The target was a Rap1a/Tai family immunity protein from Methylobacterium.

Target sequence: MSWCRLHARPLRAAFGGMLLLGMLSVPVQAAPEGETSADIIEGCNQFIKFSRKGTPPRDADKLRRVGECIGAVRTTLAFVVRDDAVCPPPHAKLVDAAIIFSLHILQHPEELRENYVVVIQSALVGAWPCRPSKSL

Starting binder, a nanobody numbered sequentially along its chain: EVQLVESGGGLVQAGESLRLSCAASGSLSDVLAMGWYRQPPGKQREGVAAIFSNGLKLYAESVKGRFAISKANAKNTVYLQMNSLRPEDTAVYYCKVVELEADYWGQGTQVTVSS

All the structures and binding changes that follow were predicted by computer, and none was measured at the bench.

## Step 1: K57->T

K57->T left the binder's predicted hold on the target about as it was. The lysine sat in CDR2 and made no steady contact with the target, and neither did the threonine. With nothing to lose or gain at the interface, the position seemed indifferent to a shorter, uncharged side chain. The starting design remained the parent.

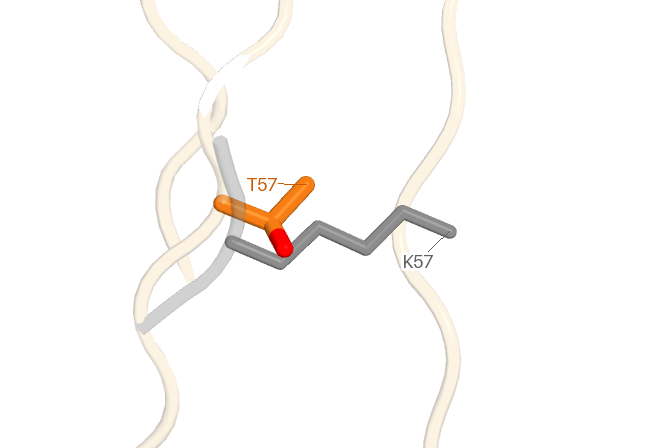
The binder's K57->T, with the old side chain in gray and the new one in orange; target residues are blue in these close-ups, though none was near enough to draw here. In every panel, a dashed line is a polar contact in that particular model; a bond that most other predictions lack is treated as absent in the text.

## Step 2: L100->K

Next came L100->K, which the model judged probably tighter than the parent. This CDR3 residue only grazed the target's R113, whether it was leucine or lysine. The contacts did not explain the gain, and a positive charge near an arginine was hardly an obvious match. Lysine may simply have suited a largely exposed position better than a greasy leucine. The mutation was carried forward.

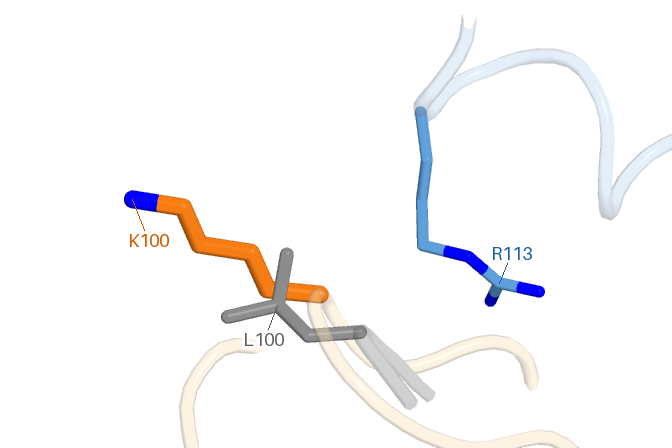
The binder's L100->K beside the target's R113.

## Step 3: A33->G

In predicted binding, the A33->G variant was impaired. The alanine, in CDR1, just brushed the target's L112, and so did the glycine, so no lost contact accounted for the drop. Glycine has no methyl group and frees the backbone, which might have unsettled the neighboring binder residue L32 where it rested on L112. The alanine stayed.

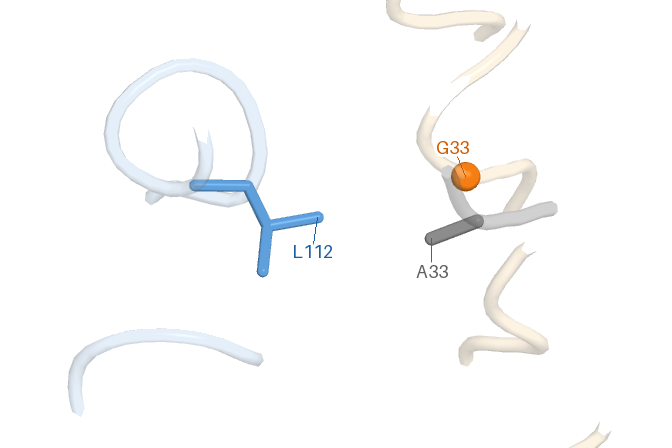
The binder's A33->G near the target's L112.

## Step 4: L56->R

For L56->R, the prediction was a large loss of affinity. The leucine, in CDR2, had lain against the target's I41 and N45. With arginine there, the model could no longer place the binder with confidence, so we had no new contacts to read. A long, positively charged side chain was plausibly a poor fit for a spot beside an isoleucine. The parent was kept.

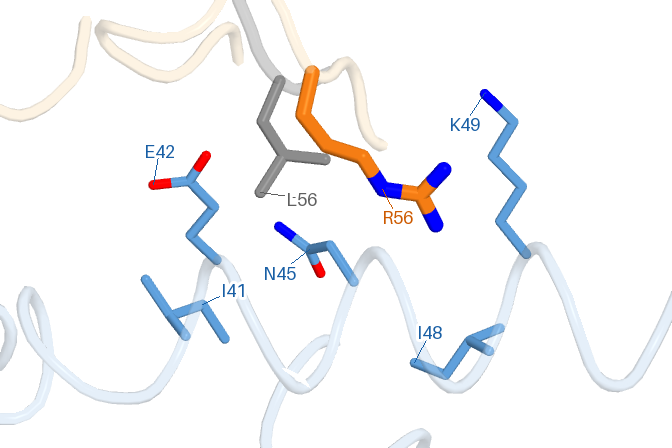
The binder's L56->R with the target's I41, E42, N45, I48 and K49.

## Step 5: L56->Y

Introduced at the same position, L56->Y gave a predicted affinity that was essentially conserved. The tyrosine still leaned on the target's N45 but gave up the leucine's contact with I41. That suggested two things: reaching I41 from here was dispensable, and bulk alone had not been the trouble with arginine. The parent did not change.

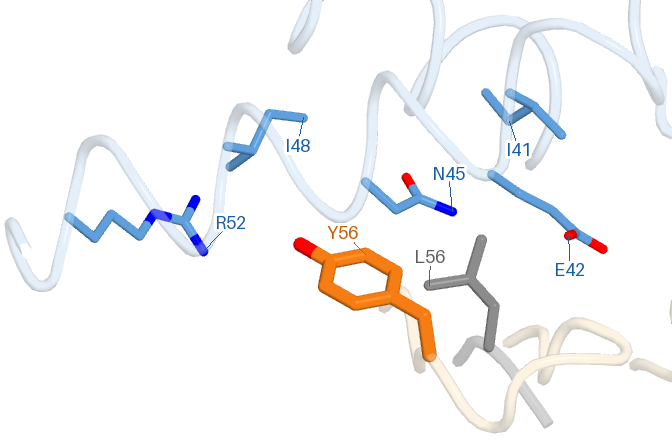
The binder's L56->Y with the target's I41, E42, N45, I48 and R52.

## Step 6: L56->S

L56->S tightened the modelled hold on the target. The serine also let go of the target's I41, but it stayed against N45 and added a hydrogen bond to it, something leucine's hydrocarbon side chain could never offer.

The surroundings shifted too. The binder's L32 now touched the target's A38, its F52 met E42, and the backbone of its S53 formed a hydrogen bond to E42, while its L58 lost contact with L106. A small hydroxyl side chain may have both matched the asparagine's amide and let CDR2 settle closer. This design became the parent.

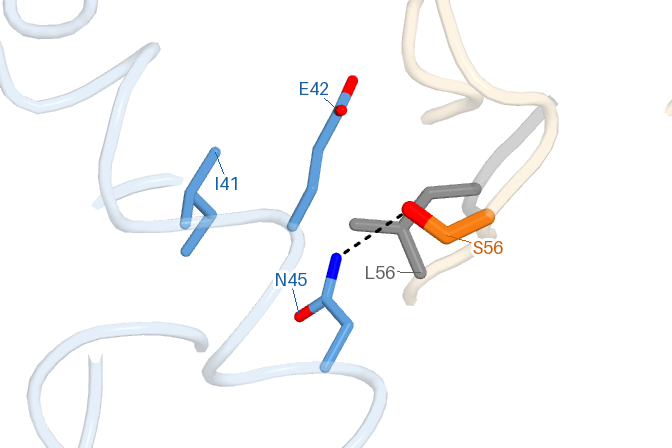
The binder's L56->S with the target's I41, E42 and N45.

## Step 7: L58->Y

L58->Y was flagged as probably far looser than the parent. The leucine, further along CDR2, had been nestled against the target's N45 and S102. The tyrosine variant yielded no trustworthy model of the complex. One reading was that a long, rigid ring could not fit where the leucine had. The mutation was dropped.

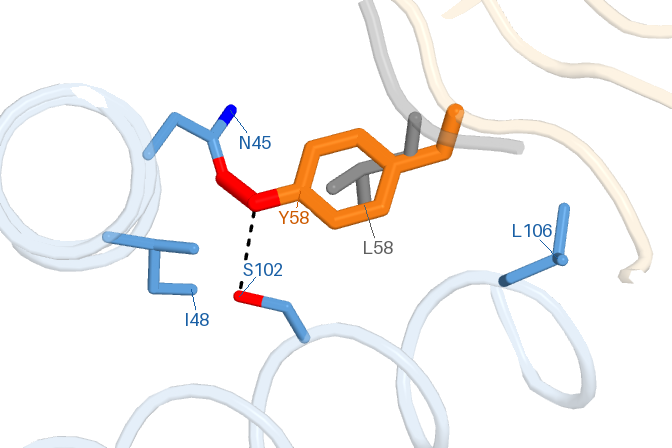
The binder's L58->Y with the target's N45, I48, S102 and L106.

## Step 8: L58->H

The L58->H variant was also severely impaired in predicted binding. Again the leucine's contacts with the target's N45 and S102 gave way to a complex too uncertain to interpret. Histidine is smaller than tyrosine, but both carry flat rings with polar atoms, so shape or polarity may have mattered more than length. The leucine stayed.

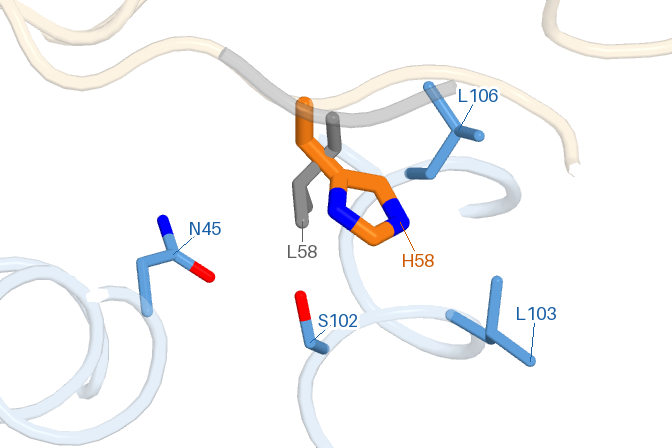
The binder's L58->H with the target's N45, S102, L103 and L106.

## Step 9: S56->T

With S56->T, the predicted outcome was a loss of affinity. Threonine still touched the target's N45, but the hydrogen bond disappeared. So did the contacts that had arrived with serine: the binder's L32 with the target's A38, and its F52 and S53 with E42.

Having a hydroxyl was evidently not enough. Threonine's extra methyl group branches right next to the backbone, and it may have turned the hydroxyl away or nudged the loop outward. Serine was retained.

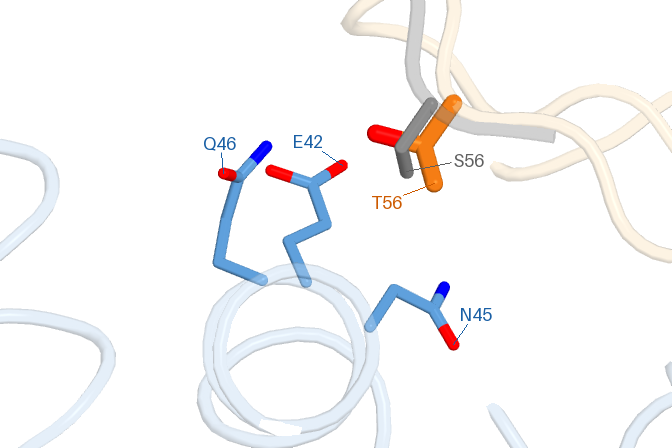
The binder's S56->T with the target's E42, N45 and Q46.

## Step 10: D103->Y

Putting D103->Y into the binder compromised its computed affinity. This CDR3 aspartate had a mixed situation, forming a salt bridge with the target's R113 while sitting near the like charge of E110. Tyrosine removed that repulsion and lay against E110, but it forfeited the salt bridge, and the backbone of the binder's E99 lost its hydrogen bond to R113 as well. Holding the arginine appeared to be worth more than relieving the repulsion, and the parent stood.

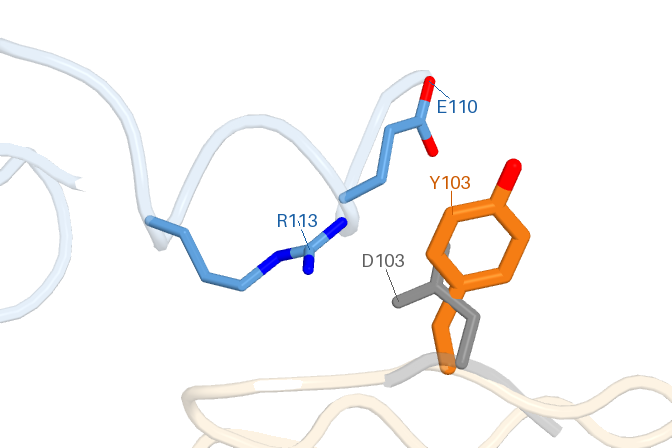
The binder's D103->Y with the target's E110 and R113.

## Step 11: F52->L

F52->L left the predicted grip tighter than the parent's. The phenylalanine, in CDR2, had spread across the target's I41, E42, I105 and L112, whereas the leucine reached only I41. Elsewhere, the binder's L58 picked up the target's I105 and L106, its L32 traded A38 for R113, and its S53 stopped hydrogen bonding to E42.

So the side chain that touched less of the target did better. The smaller leucine may have let the binder reseat, bringing L58 onto hydrophobic partners. The mutation was carried forward.

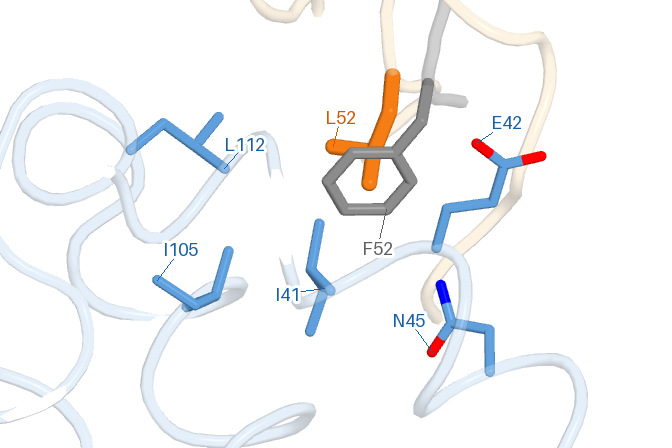
The binder's F52->L with the target's I41, E42, N45, I105 and L112.

## Step 12: L58->I

L58->I came out as probably tighter than the parent. The leucine had by now been resting on the target's I105 and L106, and the isoleucine rested on S102 and L106. The hydrogen bond from the binder's S56 to the target's N45, which had lapsed along the way, returned.

Isoleucine has leucine's size and greasiness but branches closer to the backbone. That shape may have kept the contact with L106 while positioning the loop better for the serine. This became the new parent.

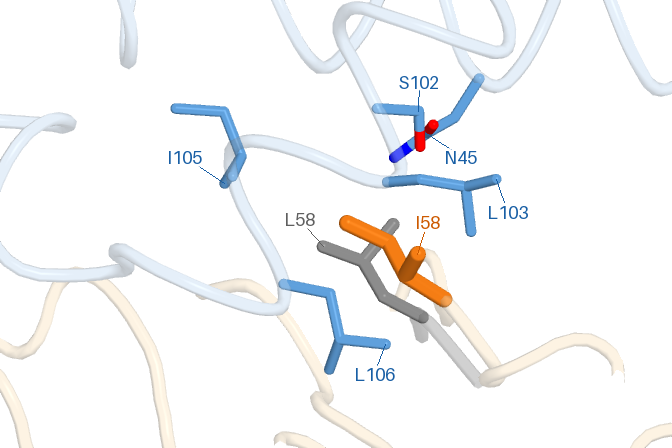
The binder's L58->I with the target's N45, S102, L103, I105 and L106.

## Step 13: I58->Y

As modelled, the I58->Y variant bound far more weakly. This time there were contacts to examine: tyrosine lay on the target's S102 and L106, just as isoleucine had, and the binder's N54 no longer pressed against E42. That small change hardly explained so large a drop. Still, rings at this position had now fared badly in different parents, which pointed to a preference for a compact aliphatic side chain. Isoleucine stayed.

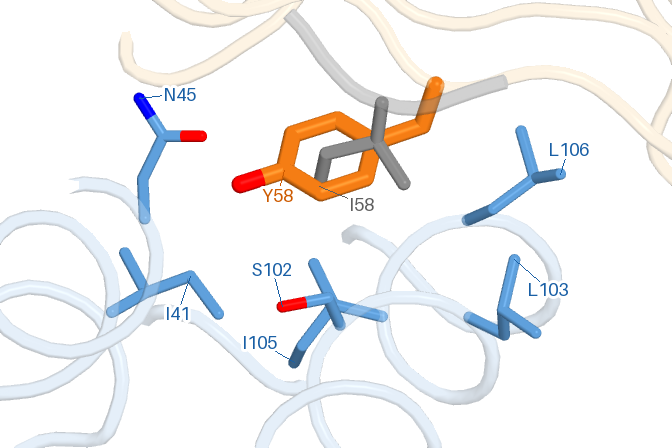
The binder's I58->Y with the target's I41, N45, S102, L103, I105 and L106.

## Step 14: Y59->V

For Y59->V, the model predicted no real change in affinity. Both the tyrosine and the valine only skimmed the target's L103 and L106. Although it was next in sequence to a very sensitive position, this CDR2 residue apparently contributed little through its ring or hydroxyl. The parent kept its tyrosine.

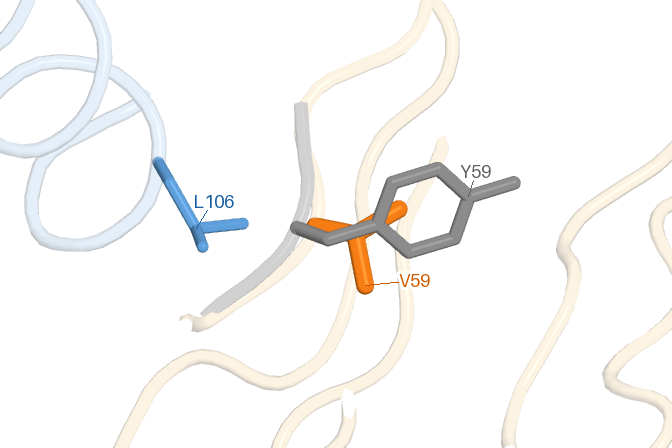
The binder's Y59->V near the target's L106.

## Step 15: K96->I

K96->I gave a predicted affinity that was badly compromised. The lysine, in CDR3, had lain against the target's P109 and formed a salt bridge with E110. Isoleucine preserved the contact with the proline but had no charge to offer the glutamate.

The binder's Y37 gained a hydrogen bond to the backbone of the target's Q107, and its D103 was no longer close to the like charge of E110, yet these did not compensate. The salt bridge was most likely a mainstay of the interface, and the mutation was not kept.

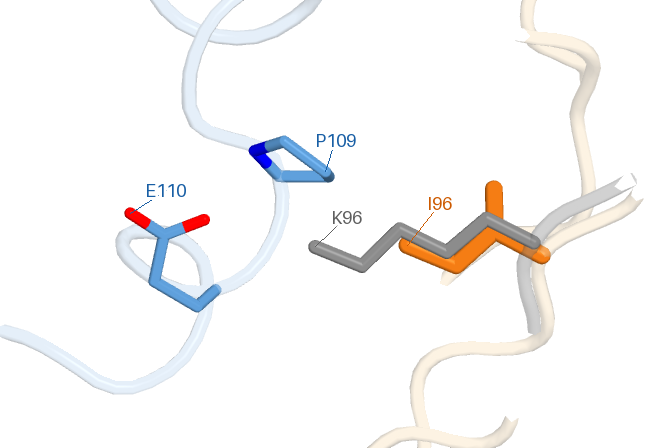
The binder's K96->I with the target's P109 and E110.

## What the target wanted

The best design was the one from step 12, carrying F52->L + L56->S + L58->I + L100->K. It was predicted to bind far better than the start, with a confidently modelled interface.

Final sequence: EVQLVESGGGLVQAGESLRLSCAASGSLSDVLAMGWYRQPPGKQREGVAAILSNGSKIYAESVKGRFAISKANAKNTVYLQMNSLRPEDTAVYYCKVVEKEADYWGQGTQVTVSS

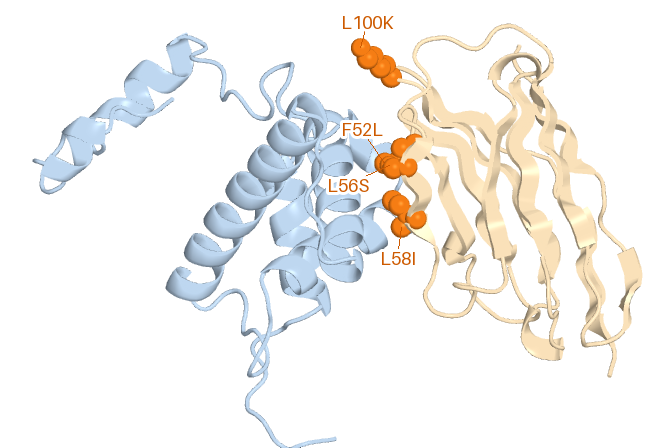
The final complex, with the target in pale blue, the binder in pale orange and the side chains that differ from the start as orange spheres.

In CDR2, the predictions favored modest side chains fitted to the target's helices. That meant leucine at binder position 52 against the target's I41, serine at 56 hydrogen bonding to N45, and isoleucine at 58 against S102 and L106, with the binder's N54 bonding to E42.

In CDR3, they favored complementary charges: the binder's K96 for the target's E110, and its D103 for R113, supported by the backbone of E99. Lysine was also preferred to leucine at 100, for reasons the contacts did not reveal.

Other binder contacts were present at both start and finish but were never tested by mutation. L32 lay on the target's L112 and V98 on P109 and E110, while in the framework Y37 bonded to the backbone of L106 and the backbone of G47 to Q107.

The predictions argued most strongly against tyrosine or histidine at binder position 58, arginine at 56, and trading the charge at 96 for a hydrophobic side chain. They also disfavored threonine in place of serine at 56, glycine at 33 and tyrosine at 103. Positions 57 and 59 tolerated the mutations tried. Overall, this target seemed to reward a close aliphatic fit and well-placed polar partners more than sheer breadth of contact.